# A minibinder against the helical face of antibiotic biosynthesis monooxygenase

A glutamate sits at the edge of a strip of isoleucine, leucine and alanine side chains on the target, antibiotic biosynthesis monooxygenase from Pseudomonadota. A 93-residue minibinder covers this site with its first, third and fourth helices. All structures and outcomes here are computed predictions, not measurements.

Target sequence: MILEIAHFRIQSSADNPGFEAAFAIAQIILASMPGYLGHELHRCIEDPCEYRLLVHWNTVQDHIKGFRESARFAEWRALLQPFFAAPPSAAHYEARFTSHPSC

Starting binder sequence: NNNAPPSSIRKLVKGLRSVKRQLAKKLPDVEELEEQFKRYTEESPAAKNFSPELKEVMVAGGLKIRYTNPDASEAEIKRKFDELAEFVAEALQ

Predicted complex (target, then binder):
Amino acid sequence: MILEIAHFRIQSSADNPGFEAAFAIAQIILASMPGYLGHELHRCIEDPCEYRLLVHWNTVQDHIKGFRESARFAEWRALLQPFFAAPPSAAHYEARFTSHPSC
Amino acid sequence: NNNAPPSSIRKLVKGLRSVKRQLAKKLPDVEELEEQFKRYTEESPAAKNFSPELKEVMVAGGLKIRYTNPDASEAEIKRKFDELAEFVAEALQ
């Protein structure tokens, strides 16, 4: 299991509602992909134009080969691309330490 | 159009029109599916009062749900559609 963290920047915070509605539809695609284990979309509190998308995958190749190289990724881009101020970026992470509050 | 939609709604509609055109080439009976999701939009408490542009978004979202869930029951498709409508309504408030 690996974590993808994708970085989005949208053109204007006036677009927050429209972008999040577009993401609601786009996440249907993401959740249908082989190797998908879950995701979270986070909006930056200090700068509402910034988002982080966290996706858990079985393997890096499920993201890169399975999703990014698929026709379904083109549909993902078609939904979200109109909002982006800059090309999104992403990297992959493996857990090293995990700690949770006891309550 | 009688009213111009907000800039963000126009971006959403543009993206979904592109996806809908691609899905029309891949889905059998796309016209029948569109009528089904038009009906679901009017039956949905969250979506029935959407603007014409947002209702178009919901129909396209429905086609996407069907395309990505080819083996799902009609009850599951309806449930996913209603969940989408609620999320879209919440995001736009």

The glutamate is target Glu75, and the strip includes target Ala21, Ile25, Ile28, Ile29 and Leu79. Every mutation is in the binder. Each design is built from and compared with the working design, the best so far, which is initially the starting sequence.

## Helix 1 and its partners across the site

The first design combines L12V, F87V and L92H. Binder Leu12 rests on target Ala21 and Ala22, while on helix 4, Phe87 grazes target Ala24 and Gln27 and Leu92 covers target Pro17 and Ala21. With these swaps, the binder is predicted to end up much weaker. No reliable placement emerges. Poorer coverage of the small alanines is a plausible cause, but no single mutation can be blamed.

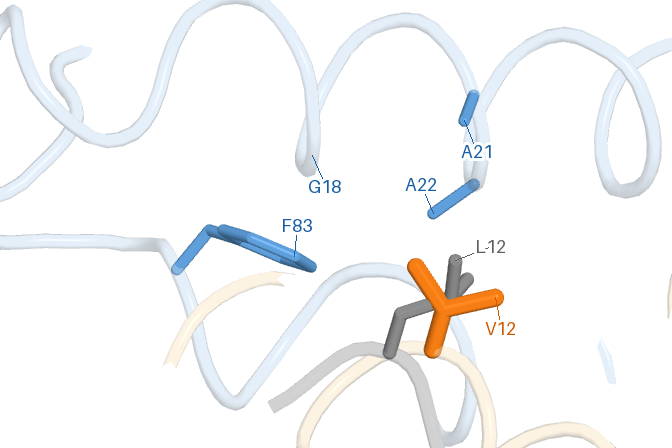
L12V near target Ala21 and Ala22, with the old side chain gray, the new one orange and target residues blue. The close-ups each come from a single predicted structure, whose polar contacts are dashed; the text follows the consensus of the predictions, so the two can differ.

K11W, L16M and K64H come next. Binder Lys11 hydrogen-bonds to target Gln11, pairs with Asp15 and lies against Pro82 and Phe83. Binder Leu16 spans target Ile25 and Leu79, and binder Lys64 meets target Ile29 and Glu75. The computed call is far worse. The binding geometry is uncertain, although removing both lysines' salt bridges while adding bulky rings may contribute.

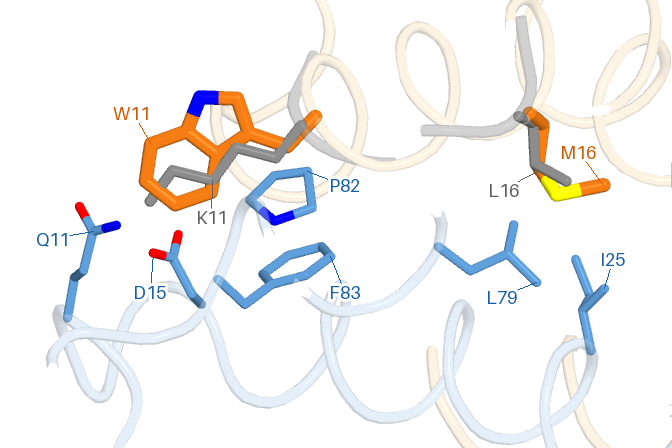
K11W and L16M with target Gln11, Asp15, Ile25 and Leu79.

S7K, S8V and V88I replace two serines beside target Asp15 and a helix 4 valine that brushes target Ala21. The variant gives a large loss of predicted affinity. Its contacts cannot be assigned with confidence. All three side chains grow, so crowding is one possibility.

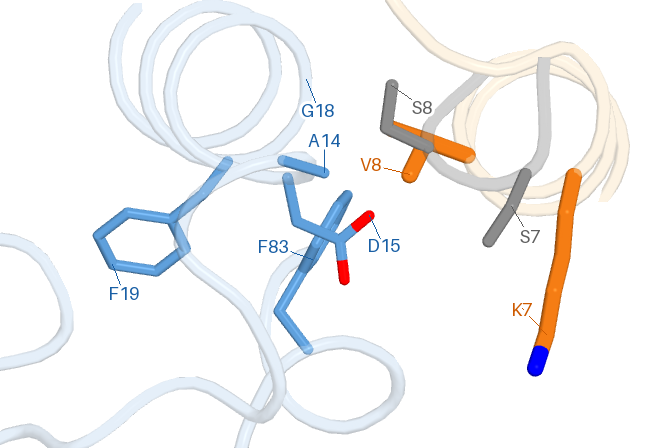
S8V and S7K with target Ala14, Asp15, Gly18 and Phe19.

V19L lengthens a helix 1 side chain that lies against target Glu75 and Leu79. In the prediction, this mutant looks like a step backward. There is no dependable structure to explain why.

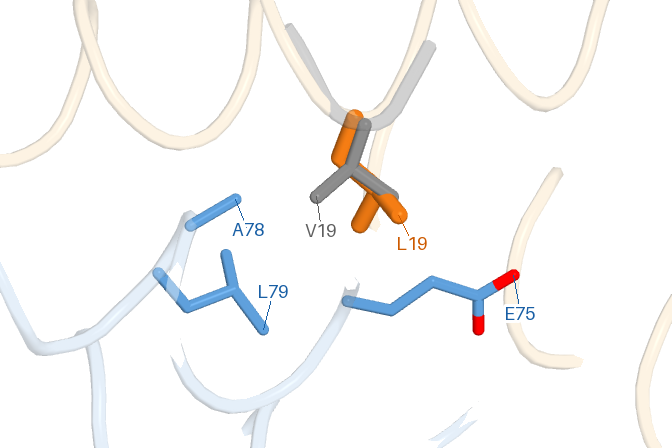
V19L with target Glu75, Ala78 and Leu79.

## Helix 3 and the isoleucine strip

T68Q replaces a compact threonine resting on target Ile28 and Ser32. The variant shows greatly reduced predicted binding and settles into no convincing position. Glutamine may be too long for this spot. The starting sequence remains the working design.

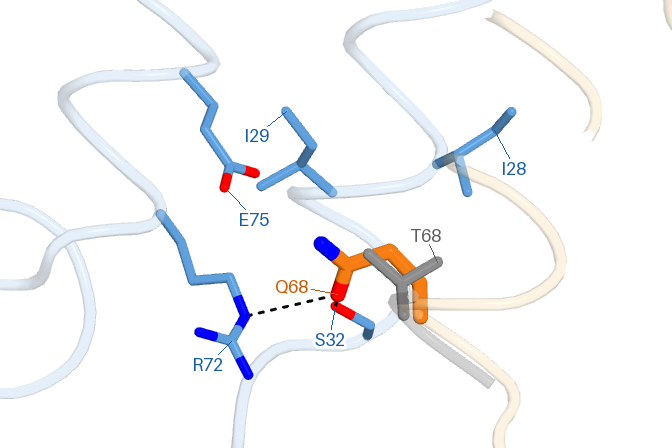
T68Q with target Ile28, Ile29, Ser32 and Arg72.

K64L replaces the lysine that leans on target Ile29 and forms a salt bridge with target Glu75. With leucine swapped in, the binder is predicted to be much stronger. Binder Leu64 contacts target Ile25 and Ile29, while binder Gln22 gains packing against target Ala74 and Glu75 and a hydrogen bond to the latter's backbone. An aliphatic side chain probably suits the isoleucines better than a charged one, even at the cost of a salt bridge. K64L is carried forward.

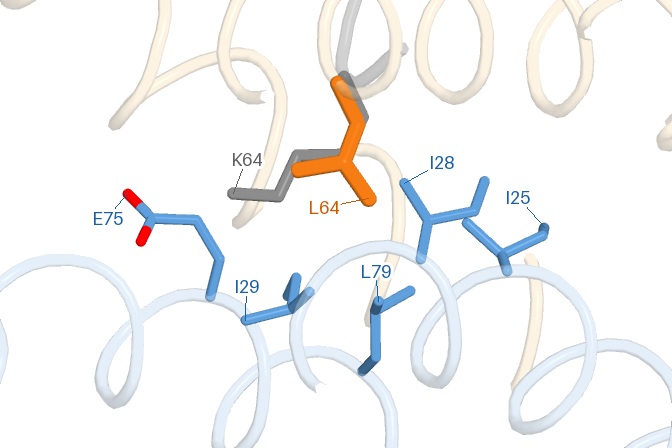
K64L with target Ile25, Ile28, Ile29 and Glu75.

Y67E puts an acid in place of a ring that lies against target Arg72. The computed call is no real difference, and the mutation is not kept. Binder Glu67 forms a salt bridge with that arginine, but binder Lys26 now sits near the same positive charge and binder Gln22 loses its new contacts. These effects may cancel.

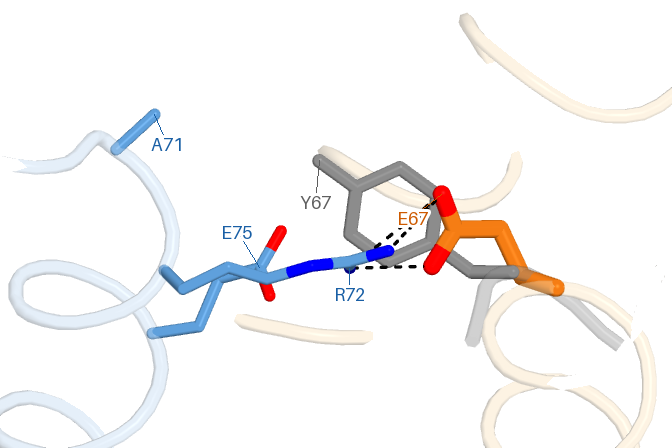
Y67E with target Ala71, Arg72 and Glu75.

## The flanks of the strip

V19L, N69Y and F87Q are made together. Binder Val19 meets target Glu75 and Leu79, the binder's loop residue Asn69 has no consistent partner, and its Phe87 only skims target Ala24 and Gln27. The variant gives a gain in predicted affinity and becomes the working design.

Binder Leu19 keeps the valine's partners, and binder Tyr69 brushes target Ile28 and Ser32. Hydrogen bonds appear from binder Gln87 to target Gln27 and from binder Thr68 to target Arg72, and they may outweigh contacts lost by binder Gln22 and Leu23. V19L alone is unfavorable in the starting sequence, so the gain may come from its companions or depend on the changed background.

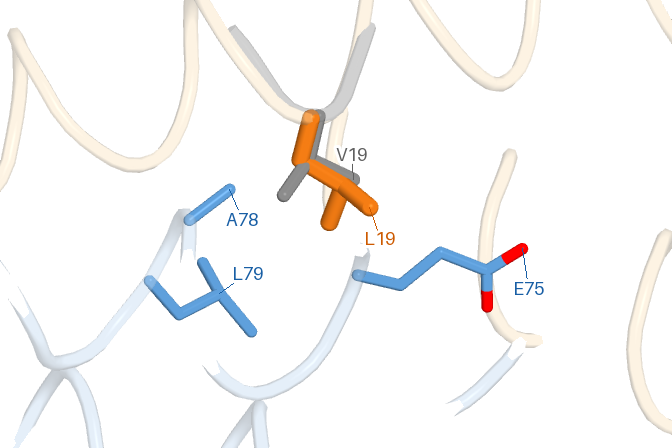
V19L beside target Glu75, Ala78 and Leu79.

Y67N exchanges the ring against target Arg72 for a short amide. As modelled, the mutant looks like a wash. Binder Asn67 only just reaches target Arg72 and Glu75, suggesting that the ring's packing contributes little.

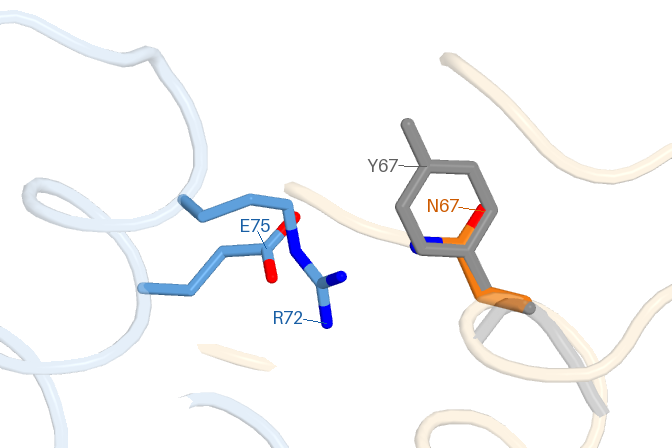
Y67N with target Arg72 and Glu75.

K11A truncates the lysine that engages target Gln11, Asp15, Pro82 and Phe83. The variant shows essentially unchanged predicted binding. Alanine retains only target Phe83, while binder Tyr69 settles against target Ser32 and binder Leu19 leaves target Glu75. The lysine's polar bonds may be worth little because water competes for the same groups.

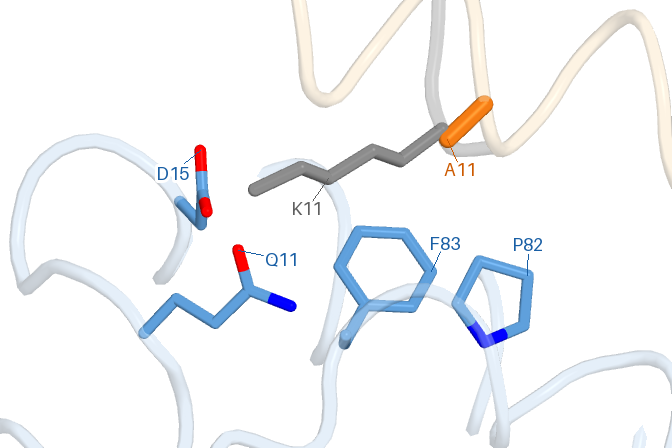
K11A with target Gln11, Asp15, Pro82 and Phe83.

I65V trims a carbon from a helix 3 residue resting on target Ile28. After this swap, the binder is expected to bind much like the working design. Valine scarcely reaches that isoleucine, so close contact here seems dispensable.

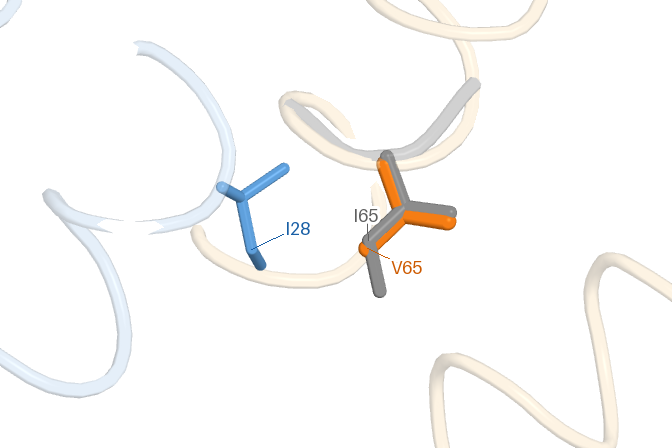
I65V with target Ile28.

## Around target Arg72 and Glu75

A4I, L19F and L64Q alter a loop alanine grazing target Pro17, the leucine on target Glu75 and Leu79, and the leucine that now spans target Ile25, Ile28 and Ile29. The computed call is far worse. Binder Ile4 and Phe19 keep the same partners, but binder Gln64 retains only Ile29 of the target's isoleucines and hydrogen-bonds to target Arg72. Binder Leu12, Val88 and Leu92 also lose packing along the strip. A polar group at position 64 is the likeliest cause, though it is not tested alone.

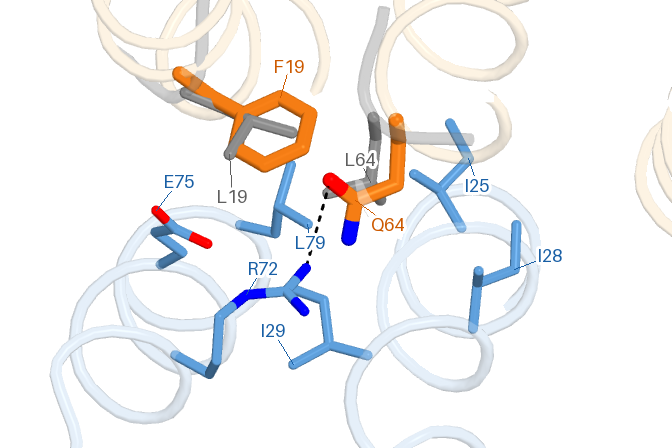
L64Q and L19F with target Ile25, Ile29, Arg72 and Leu79.

G15A, K26R and T68S affect a glycine close to target Ala78, Leu79 and Pro82, a lysine paired with target Glu75, and the threonine engaging target Ile28 and Arg72. Predicted affinity is about level with the working design. Alanine packs against target Leu79, arginine preserves the salt bridge, and serine keeps the hydrogen bond to target Arg72 but releases Ile28. Small packing gains and losses may balance.

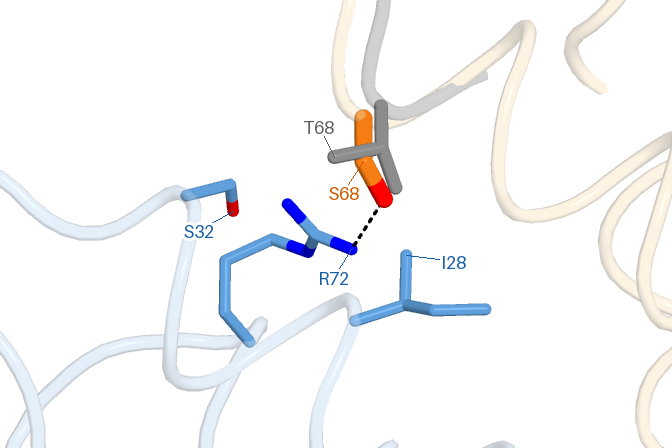
T68S with target Ile28, Ser32 and Arg72.

S7R, S8N and L64F replace serines hydrogen-bonded to target Asp15 and the target Gly18 backbone, respectively, along with the leucine on the isoleucines. In the prediction, this mutant looks like a setback. Binder Arg7 pairs with target Asp15, and binder Asn8 keeps the backbone bond. Binder Phe64 covers the isoleucines and reaches target Glu75, but binder Lys26 loses its salt bridge and binder Val88 leaves target Ile25. The larger ring may displace its neighbors, although the other mutations could contribute.

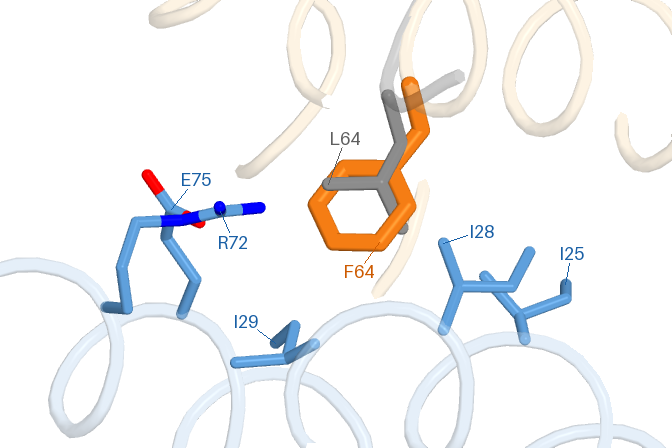
L64F with target Ile25, Ile28, Ile29 and Glu75.

K14T, T68K and L84E change a lysine without a steady partner, the threonine at target Ile28 and Arg72, and a helix 4 leucine on target Ala24, Ile25 and Ile28. The variant shows sharply reduced predicted binding. Binder Lys68 lies along target Ile28, Ile29 and Ser32 and pairs with Glu75, but brings its charge close to target Arg72. Binder Glu84 holds only target Ile28, and binder Leu64 and Tyr67 lose target Ile25 and Arg72, respectively. Repulsion and disturbed packing may both be responsible.

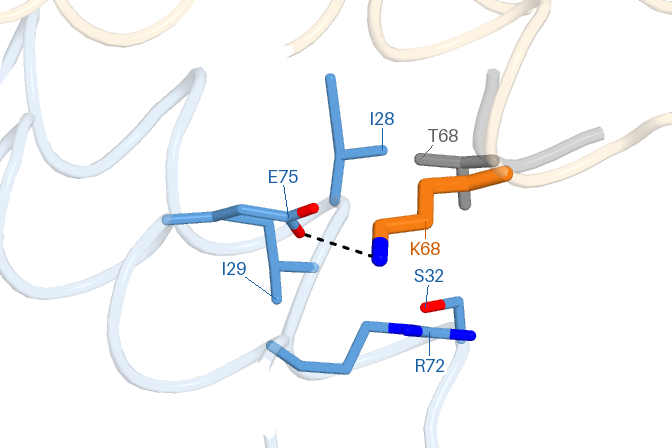
T68K with target Ile28, Ser32, Arg72 and Glu75.

Y69I replaces the loop tyrosine that lightly touches target Ile28 and Ser32. With this swap, the binder is predicted to end up weaker. Isoleucine finds no lasting contact, and binder Thr68 trades its hydrogen bond to target Arg72 for packing against target Ser32. The tyrosine may therefore help indirectly, by positioning the end of helix 3.

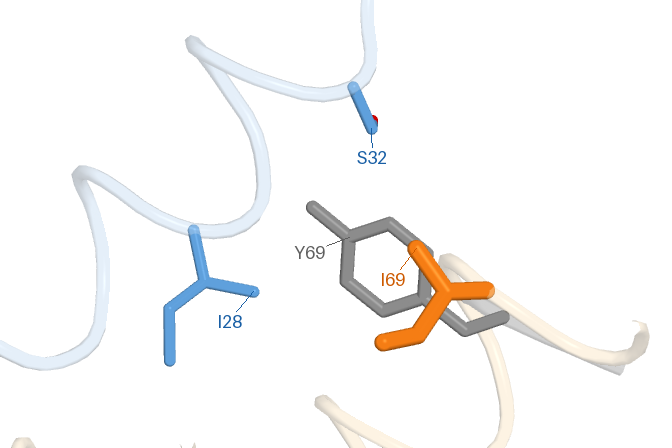
Y69I with target Ile28 and Ser32.

## Helix 4 and the outer contacts

I65V, L84E and A91V alter the isoleucine on target Ile28, the leucine on target Ala24, Ile25 and Ile28, and an alanine against target Glu20 and Ala21. As modelled, the mutant looks no better or worse. Binder Val65 makes only light contact, binder Val91 keeps the alanine's partners, and binder Glu84 still meets target Ile25 and Ile28, presumably through its methylene groups. This tolerance of L84E points toward T68K as the main liability in the earlier combination.

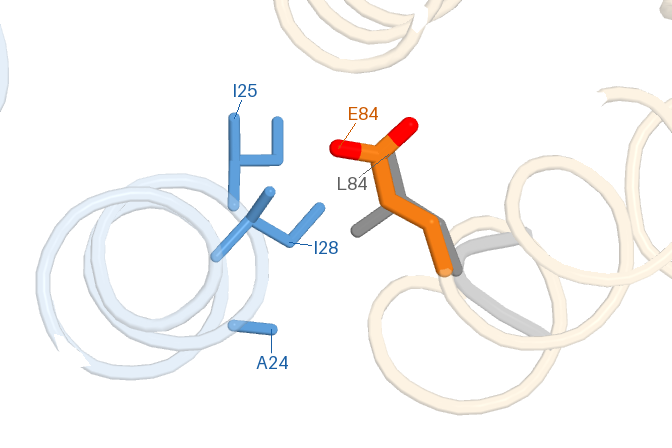
L84E with target Ala24, Ile25 and Ile28.

P5F, K11S and L84S replace a loop proline on target Ala14, the lysine at target Gln11, Asp15, Pro82 and Phe83, and the same helix 4 leucine. The result is near parity in predicted affinity. Binder Phe5 rests on target Pro17, binder Ser11 keeps only target Phe83, and binder Ser84 merely skims the strip. Positions 11 and 84 again appear permissive, although the new ring might offset some loss.

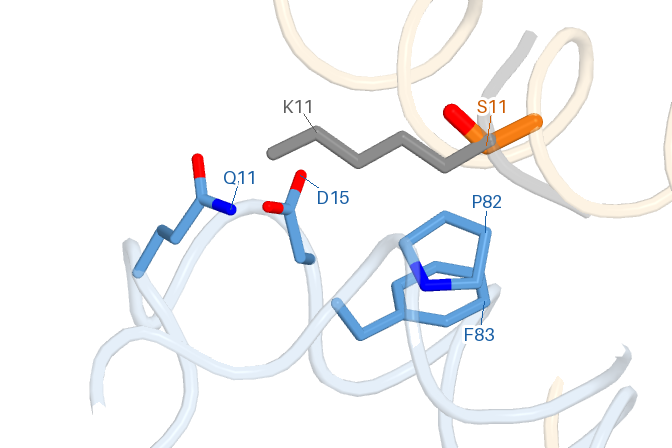
K11S with target Gln11, Asp15, Pro82 and Phe83.

L16A, K26R and L92K change the leucine spanning target Ile25 and Leu79, the lysine paired with target Glu75, and the leucine on target Pro17 and Ala21. The variant shows about the same predicted binding. The salt bridge persists, but binder Ala16 and Lys92 only graze target Leu79 and Pro17, respectively, and binder Val88 loses target Ile25. The contacts do not explain why so much lost packing is tolerated.

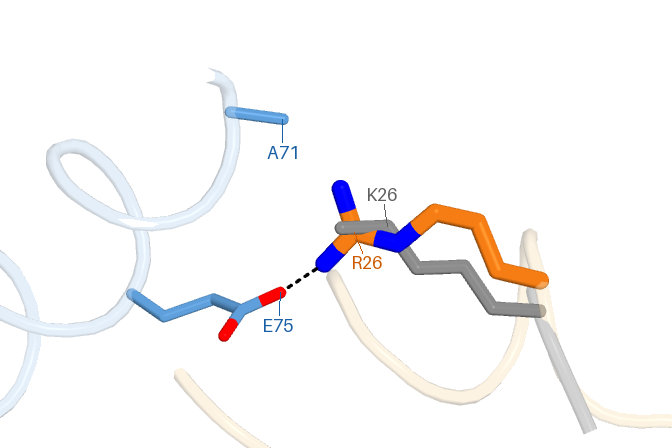
K26R with target Ala71 and Glu75.

## The interface as a whole

The best design overall carries K64L together with V19L, N69Y and F87Q. It is predicted to bind far better than the starting sequence, and its interface is modelled with confidence.

Final binder sequence: NNNAPPSSIRKLVKGLRSLKRQLAKKLPDVEELEEQFKRYTEESPAAKNFSPELKEVMVAGGLLIRYTYPDASEAEIKRKFDELAEQVAEALQ

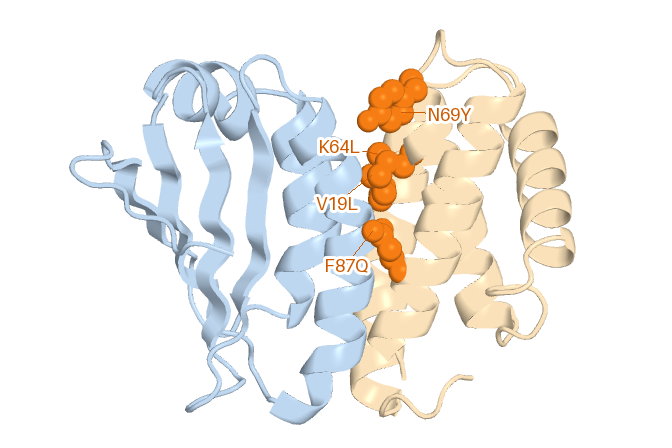
The final complex, with the target pale blue, the binder pale orange and side chains that differ from the start as orange spheres.

Above all, the predictions favor a medium-sized aliphatic side chain at binder position 64, facing target Ile25, Ile28 and Ile29. Leucine far outperforms lysine there, and the combinations containing histidine, glutamine or phenylalanine all fall behind. Nearby, they favor a small hydroxyl side chain at binder position 68 that can hydrogen-bond to target Arg72, and tyrosine over isoleucine at binder position 69. Binder Gln87 against target Gln27 and binder Leu19 against target Leu79 belong to the preferred combination, although their separate contributions are unresolved.

Either lysine or arginine at binder position 26 supplies a partner for target Glu75. Binder positions 11, 65 and 67 accept smaller side chains, and positions 16, 84, 91 and 92 tolerate some changes in combination. Binder Ser7, Ser8 and Leu12 are prudent to keep, since they change only in combinations that fare worse. The predictions chiefly argue against charge, polarity or aromatic bulk at binder position 64, and against long or positively charged side chains at binder position 68, beside target Arg72.